# Design review: an 82-residue minibinder for the LGFP repeat-containing protein

Target, LGFP repeat-containing protein from *Cellulosimicrobium* (possibly one domain of it): ACAQRFERGTLTYRPGTPTVYVIGALHTAWQKEGAESGAFGFPTGAERRSGSHTLQDFERGVLVFTPQATVLRLRTEIAQAWRTNQARLGFPLADEVRVGTDRSQRFERGSVVVRANGSVVISAP

Starting binder, the first template: MSSEFFELTLEEMEEFARFIAEEAAREKGRPPEDATVTIDFSRYGDRVDAEIEIRFPGGPPQVISEEEIARLYERFLRFKAQ

Computed backbone of the complex, before any changes:
Amino acid sequence: ACAQRFERGTLTYRPGTPTVYVIGALHTAWQKEGAESGAFGFPTGAERRSGSHTLQDFERGVLVFTPQATVLRLRTEIAQAWRTNQARLGFPLADEVRVGTDRSQRFERGSVVVRANGSVVISAP
Amino acid sequence: MSSEFFELTLEEMEEFARFIAEEAAREKGRPPEDATVTIDFSRYGDRVDAEIEIRFPGGPPQVISEEEIARLYERFLRFKAQ
């Protein structure tokens, strides 16, 4: 049967980096953020499966495609904290929120808070 | 010959981007590592419609015309046939 859909994506060839592409729901979310010129920058790796989730790393964050067909955004310091604490924290449940001057993001088993002074606090059992 | 449709897998698109970078650099007398190529594509199976930009250090991105994309694609196919 003819698929009536187009797969949209962006492929970037940059000297000195792996050539990768961004497609599907991750591409849609990345485009909304301004693509390579936006908050996340260029992709730094191919999309990869992690359990029931699909992930893609970018210069300044991670985009996470969930089993609920949504895309969640891990930005800057929170993405960095998650990369080293993924097993402890689990996957993100929602995008970050502002709590006063702090940035807070909820995960399956905890949270990450970035304080105004730049400190990063991981709370997990 | 329109840039609206190419028959390319995603792997071939990566190869095509490199080919474009090398051709563009050669035409400008620049090393191939100077060129950045961005392909914004829509795919239906292996049929691809693409917008292509090339950028060199210190300059703005340059959008490649549909005619030039078609010419590059034909040259790419000949390059791959070797």

All structures and binding effects described here are computed; none has been measured.

## V37I + I39Y

Both mutations sit in the binder's strand 1. V37 pairs through its backbone with target Y13, and I39 does the same with target L11. Together, the mutations are predicted to impair binding, so the template stays unchanged. Both backbone pairings survive, I37 now rests against Y13, and Y39 covers L11. Elsewhere, binder R43 loses its salt bridge with target E7. That lost charge pair may be part of the cost, though the contacts don't settle it.

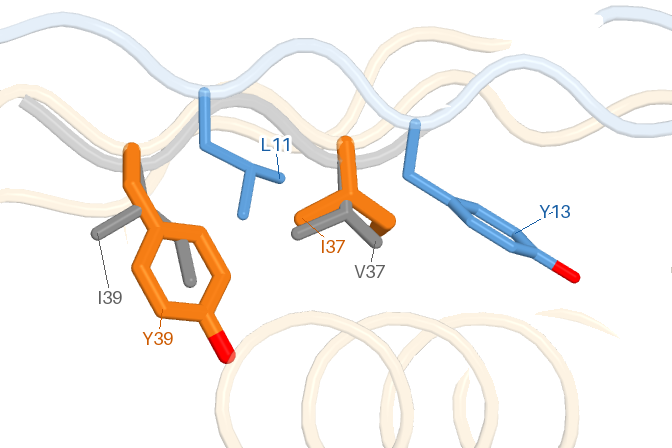
Close-up of V37I + I39Y beside target L11 and Y13, with the old side chains gray, the new ones orange and the target's residues blue. Dashes in these pictures mark polar contacts in a single prediction; the discussion ignores those that don't recur across predictions.

## A35Q + I39E + F41Y

These three also line strand 1. A35 lies lightly near target Y13 and P15, I39 pairs with L11, and F41 pairs with G9 while covering G9, T10 and I23. With all three changed, the modelled interface deteriorates sharply, and the template stands. The binder no longer has a dependable placement, so there are no new contacts to interpret. An acidic side chain at 39 probably suits the surroundings of greasy L11 poorly, but the step cannot separate it from its companions.

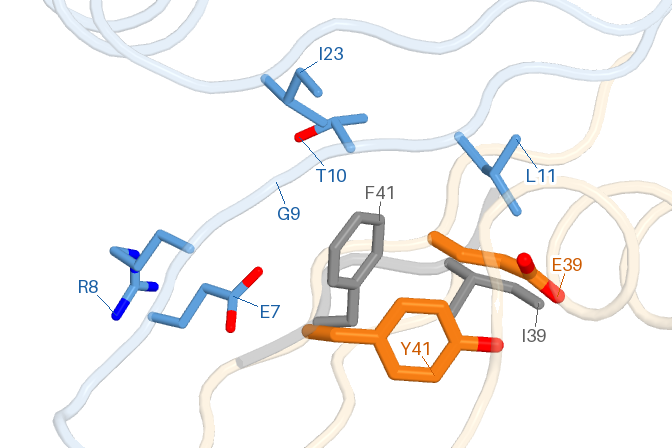
Close-up of I39E and F41Y near target E7, R8, G9, T10, L11 and I23.

## E33K + Y44W

E33, early in strand 1, leans on target P15. Y44, in the loop after the strand, lies against target Q4 and F6. This step leaves the predicted binding essentially unchanged and is not carried forward. K33 makes only slight contact with P15, while W44 still covers Q4 and F6. One aromatic side chain probably stands in well for another here.

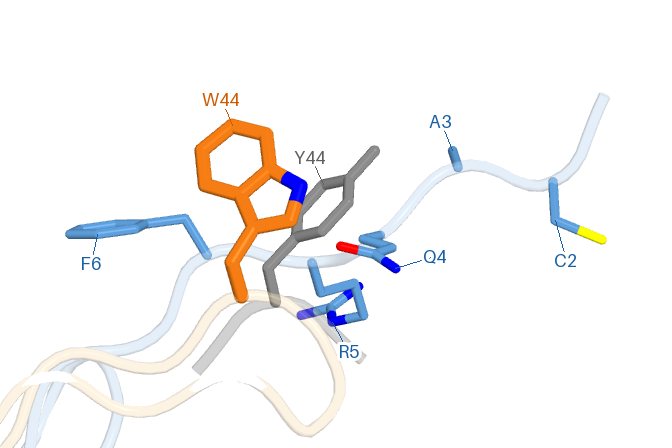
Close-up of Y44W with target C2, A3, Q4, R5 and F6.

## M13L + A35V + I39Y

Helix residue M13 covers target L11, A35 sits lightly by Y13 and P15, and I39 pairs with L11. The modelled interface improves, and all three mutations enter the template. L13 keeps its place on L11, V35 stays near Y13 and P15, and Y39 adds side-chain contact with L11 to its backbone pairing. E14 now touches Y13 and hydrogen-bonds to T19, although F41 gives up T10 and I23. The broad aromatic ring at 39 may help cover L11, but it earns no sole credit: it also appeared in the unsuccessful pair with V37I.

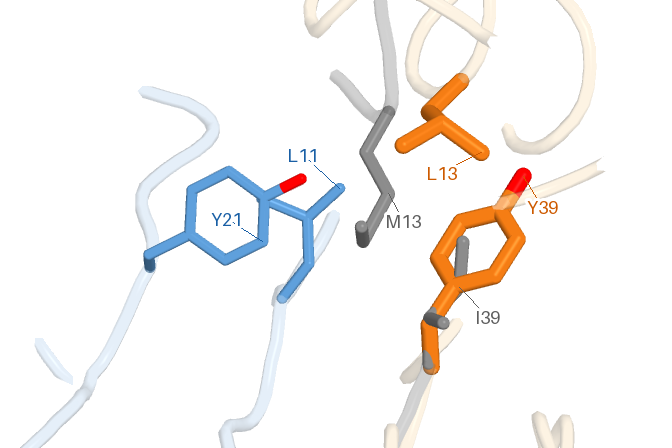
Close-up of M13L and I39Y around target L11 and Y21.

## R18I + E33M + S42E

R18 on the helix lies along target Y13, E33 is lightly placed by P15, and loop residue S42 is close to E7 and R8. Making these changes together is predicted to impair binding badly, so none is kept. I18 still meets Y13, M33 stays near P15, and E42 gains a salt bridge with R8. Meanwhile, E14 loses both its contact with Y13 and its hydrogen bond to T19. Those losses may outweigh the new charge pair.

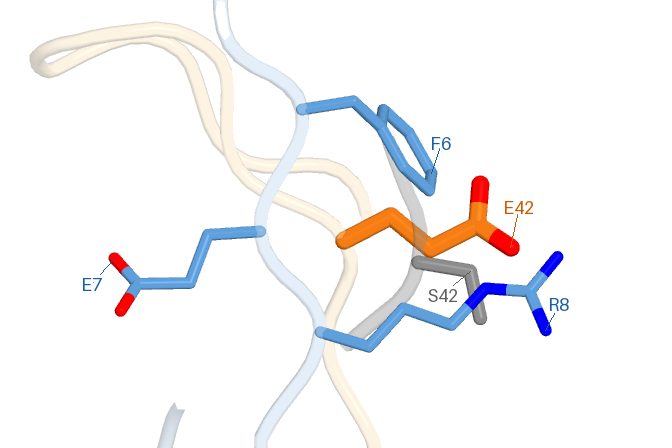
Close-up of S42E beside target F6, E7 and R8.

## L10I + E53D

L10, near the start of the helix, covers target L11. E53, on strand 2, sits close to target E36, where two negative charges face each other. The pair is predicted to improve binding, and both mutations join the template. I10 now rests on Y21, while D53 has no lasting target contact. The shorter acid may ease the repulsion from E36, but the two changes arrive together and cannot be ranked.

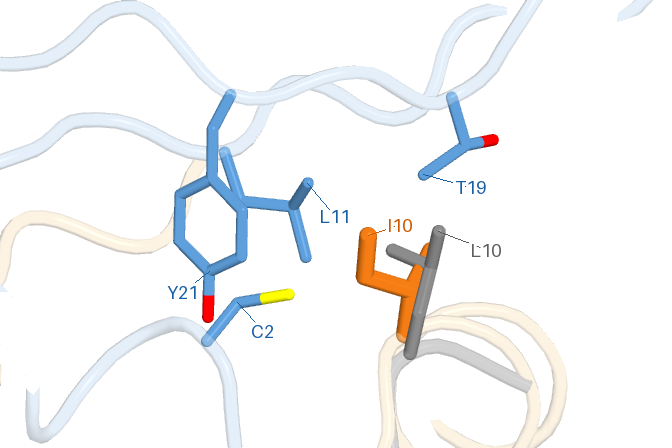
Close-up of L10I near target C2, L11, T19 and Y21.

## A17F + E33Q + Y44Q

A17 touches target Y13 from the helix, E33 lies lightly by P15, and Y44 is near R8. The computed result is neutral, and the template is left alone. F17 reaches L11 as well as Y13, and Q33 remains by P15. However, Q44 has no stable partner, and R55 on strand 2 loses its contact with E36. The added aromatic contact may simply be offset by these losses.

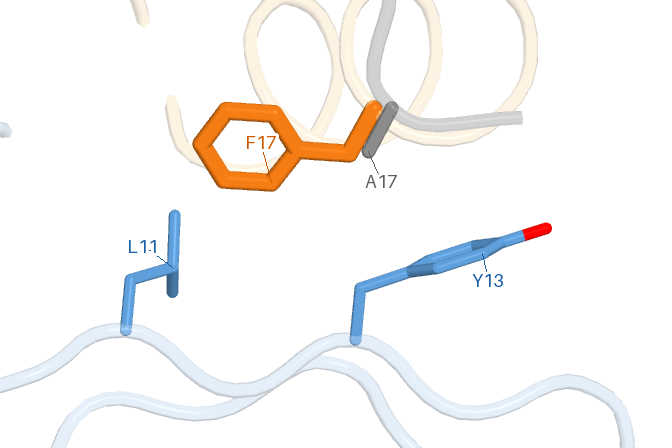
Close-up of A17F against target L11 and Y13.

## V37L + S42K + R43Y

V37 both pairs with and covers target Y13, and S42 sits lightly by E7 and R8. R43 is busier: its side chain hydrogen-bonds to the backbone of Q4, and it also touches Q4 and E7 and pairs with E7 through its backbone. The modelled interface suffers a large deterioration, and the template does not change. L37 and Y43 keep their backbone pairings, but Y43 loses Q4. K42 now lies close to R8, where like charges probably repel.

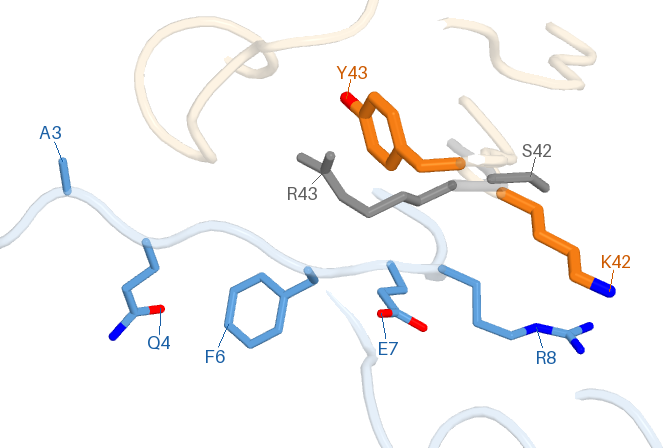
Close-up of S42K and R43Y with target A3, Q4, F6, E7 and R8.

## E14K + D40S + F41M

E14 touches target Y13 and T19 and hydrogen-bonds to T19. On strand 1, D40 hydrogen-bonds to T10, while F41 covers F6 and Y21 and pairs with G9. This step is predicted to impair binding severely, so the template is retained. The model finds no trustworthy placement, leaving no contacts to compare. Reversing the charge at 14 may contribute, but the other two residues also change.

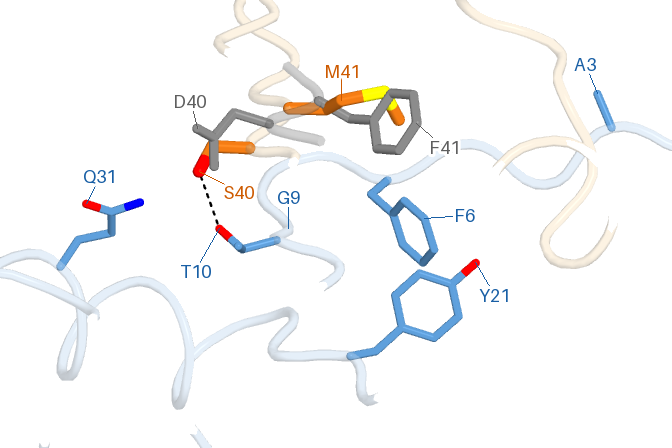
Close-up of D40S and F41M near target A3, F6, G9, T10, Y21 and Q31.

## L13N + Y39F + R43F

L13 covers target L11, Y39 pairs with and covers the same residue, and R43 holds Q4 and E7. Changed together, they cause a steep predicted loss of binding, and all three are dropped. F39 preserves both kinds of contact with L11, and F43 keeps its backbone pairing with E7 but loses Q4. N13 makes only slight contact with L11 and Y21. A polar asparagine is probably a poor match for greasy L11.

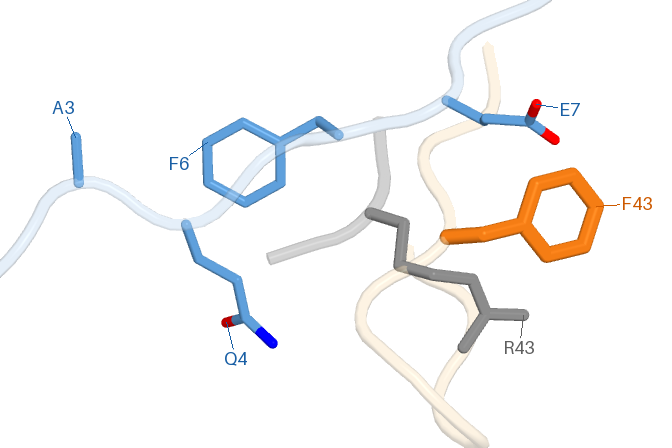
Close-up of R43F beside target A3, Q4, F6 and E7.

## D34S + S42E + P61K

D34 on strand 1 and P61 in a distant loop have no lasting target contact, and S42 lies lightly by E7 and R8. With these mutations the modelled interface improves, and the result becomes the template. The binder settles into a shifted pose. V35 takes a backbone pairing with target Y13, S34 meets target F42, and E14 gains a hydrogen bond to Y21. K61 forms a salt bridge with E36, a plausible benefit from opposite charges. E42 itself has no stable partner.

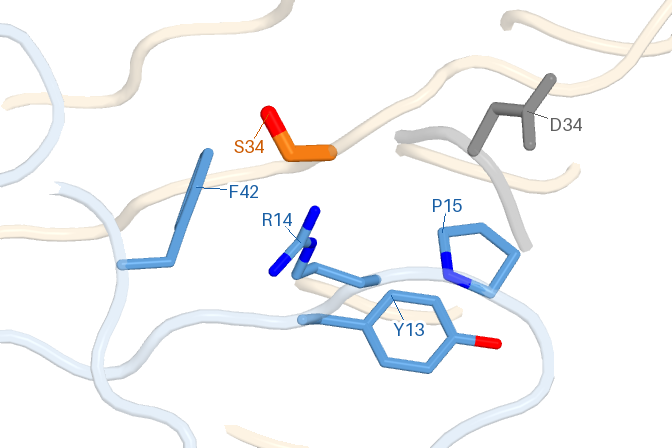
Close-up of D34S with target Y13, R14, P15 and F42, the old binder laid onto the new pose.

## E14D + R18L + K61H

E14 touches and hydrogen-bonds to both T19 and Y21 of the target, R18 covers Y13, and K61 holds its salt bridge with E36. The combination is predicted to impair binding, and the template keeps its original three residues. D14 still hydrogen-bonds to T19, while its backbone bonds to Y21. L18 covers Y13 and T19. H61 lies only lightly by E36 and S37, so the lost salt bridge is a likely contributor.

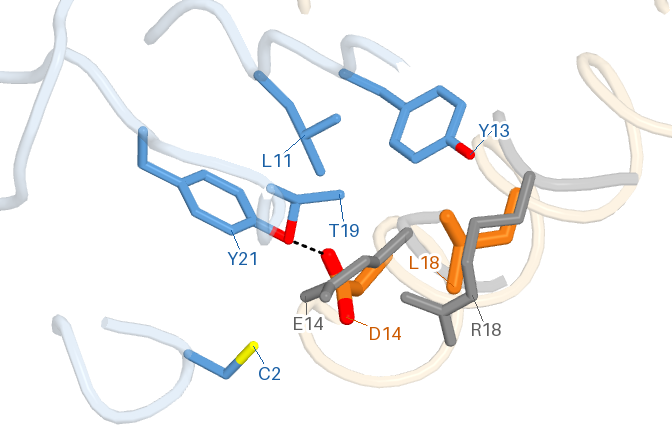
Close-up of E14D and R18L around target C2, L11, Y13, T19 and Y21.

## P32A + Y39H + E42R

P32, in the loop before strand 1, lightly meets target P15, and E42 has no lasting contact. Y39 now covers E7, R8, G9, T10 and Y21 while pairing with G9. The modelled interface deteriorates heavily, and the template remains as it was. H39 retains the backbone pairing and hydrogen-bonds to Y21, but gives up its cover over E7 through T10. A32 and R42 change little in contact. Histidine's smaller side chain may be too short for this broad patch.

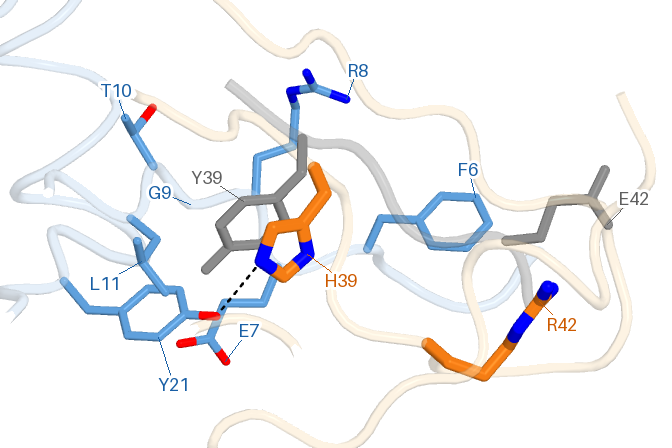
Close-up of Y39H and E42R near target F6, E7, R8, G9, T10, L11 and Y21.

## I10L + R43L

I10 rests on target Y21, and R43 has no stable target contact in this pose. Predicted binding holds level, so the template keeps both original residues. L10 hydrogen-bonds to Y21 through its backbone, and L43 pairs with and touches R5. In exchange, E14 loses its packing against Y21, Y39 loses R8, and F41 loses E7. These gains and losses may roughly cancel.

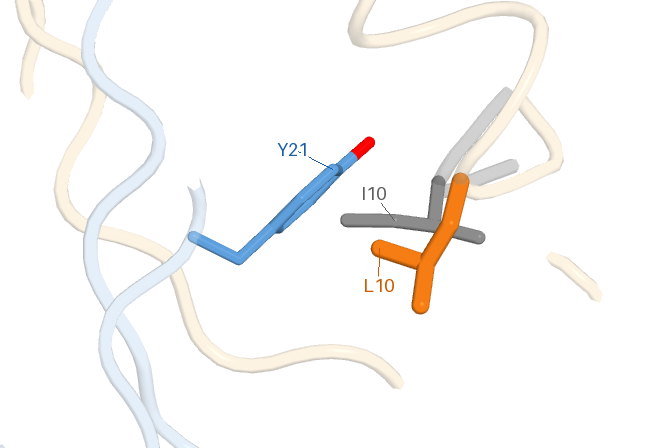
Close-up of I10L beside target Y21.

## A21K + P32R + Y39L

A21 on the helix sits against target Y13, P32 is lightly placed by P15, and Y39 covers its broad patch from E7 to T10, plus Y21. The step is predicted to impair binding by a wide margin and is discarded. No reliable placement emerges, so the new contacts are unknown. Leucine lacks tyrosine's aromatic ring, which may matter at 39, but the long, charged newcomers at 21 and 32 could be equally responsible.

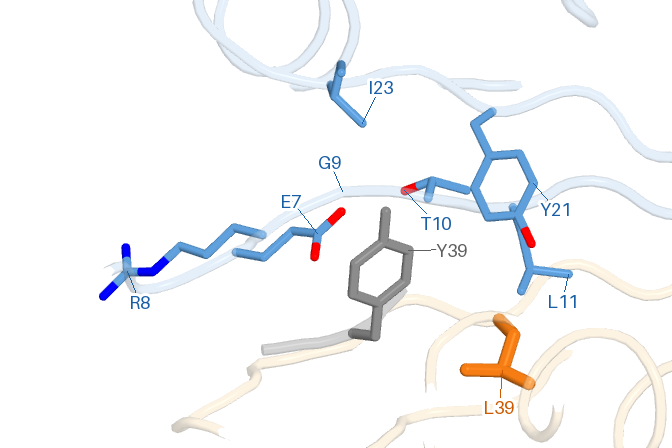
Close-up of Y39L with target E7, R8, G9, T10, L11, Y21 and I23, the variant laid onto the earlier design's pose.

## E14M + D40N + R43E

E14 hydrogen-bonds to target T19 and Y21, D40 forms a salt bridge with R8, and R43 has no lasting contact. Binding is predicted to weaken greatly, and the template is unchanged. M14 still touches T19 and Y21 but without hydrogen bonds. N40 lies only lightly by E7 and R8, and E43 pairs with Q4. Y39 also loses E7 and Y21. Removing the negative charge opposite R8 is one likely cost.

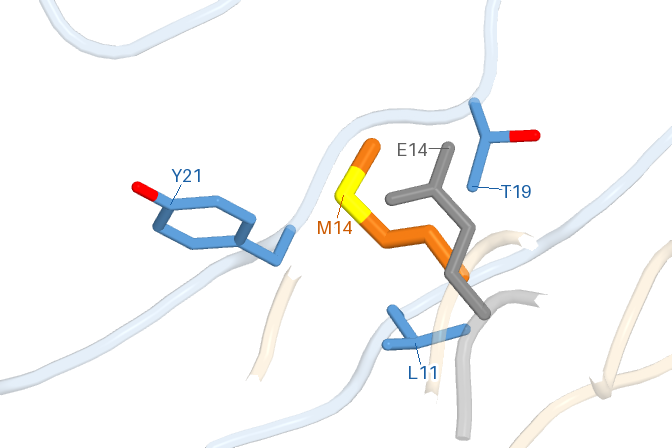
Close-up of E14M near target L11, T19 and Y21.

## V37Q + Y39D + F41R

V37 pairs with and covers target L11, Y39 spans its usual patch, and F41 pairs with and covers E7. The modelled interface deteriorates drastically, and none of the three is adopted. Q37 and D39 keep only the backbone pairings of their predecessors, though D39 also touches F6. R41 loses its contacts with E7 and sits close to R5, where like charges probably repel.

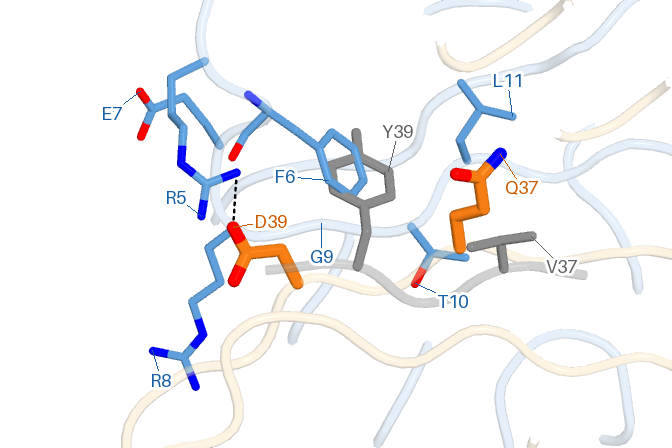
Close-up of V37Q and Y39D beside target R5, F6, E7, R8, G9, T10 and L11.

## The resulting design

The best design is the template set by D34S + S42E + P61K, which also carries M13L, A35V, I39Y, L10I and E53D. Its predicted binding is far better than the starting binder's: MSSEFFELTIEELEEFARFIAEEAAREKGRPPESVTVTYDFERYGDRVDAEIDIRFPGGPKQVISEEEIARLYERFLRFKAQ

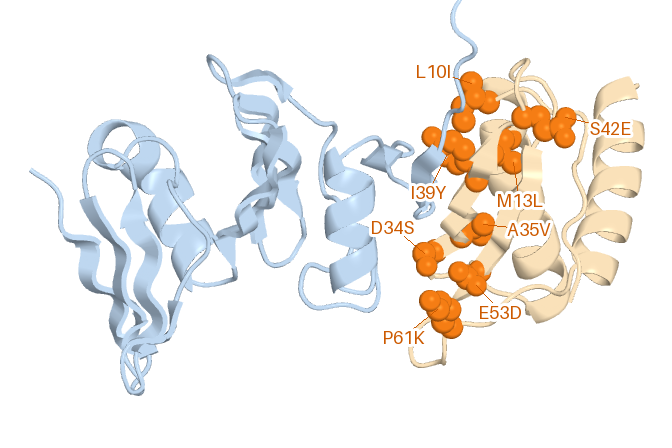
The whole final complex, with the target pale blue, the binder pale orange and the side chains that differ from the start shown as orange spheres.

## What this target wants from a binder

The predictions favor a binder strand that pairs with the target's E7–Y13 stretch, through V35, V37, Y39 and F41. Pairing alone is not enough, since several poor variants retain it. Position 39 favors tyrosine in the improved designs; the steps that replace it with F, H, L or D all fare much worse, always alongside other mutations. At 41, keep phenylalanine: Y, M and R appear only in steps with large predicted losses. At 37, valine is the safe choice, as I, L and Q all come with losses.

On the helix, 13 wants a greasy side chain over L11, and 10 accepts isoleucine or leucine near Y21. Glutamate at 14 can hydrogen-bond to T19 and Y21; D, K and M all occur in weaker designs. Keep arginine at 18 and small alanine at 21, with the caution that their replacements were never tested alone.

Charge deserves attention at the edges. Aspartate at 40 suits R8, and lysine at 61 suits E36. Avoid adding positive charge at 42, near R8, or at 41, near R5. Positions 33 and 44 look more tolerant, so they are reasonable places to explore. Because nearly every lesson comes from combined mutations, single changes at 14, 39 and 40 would be the most informative next comparisons.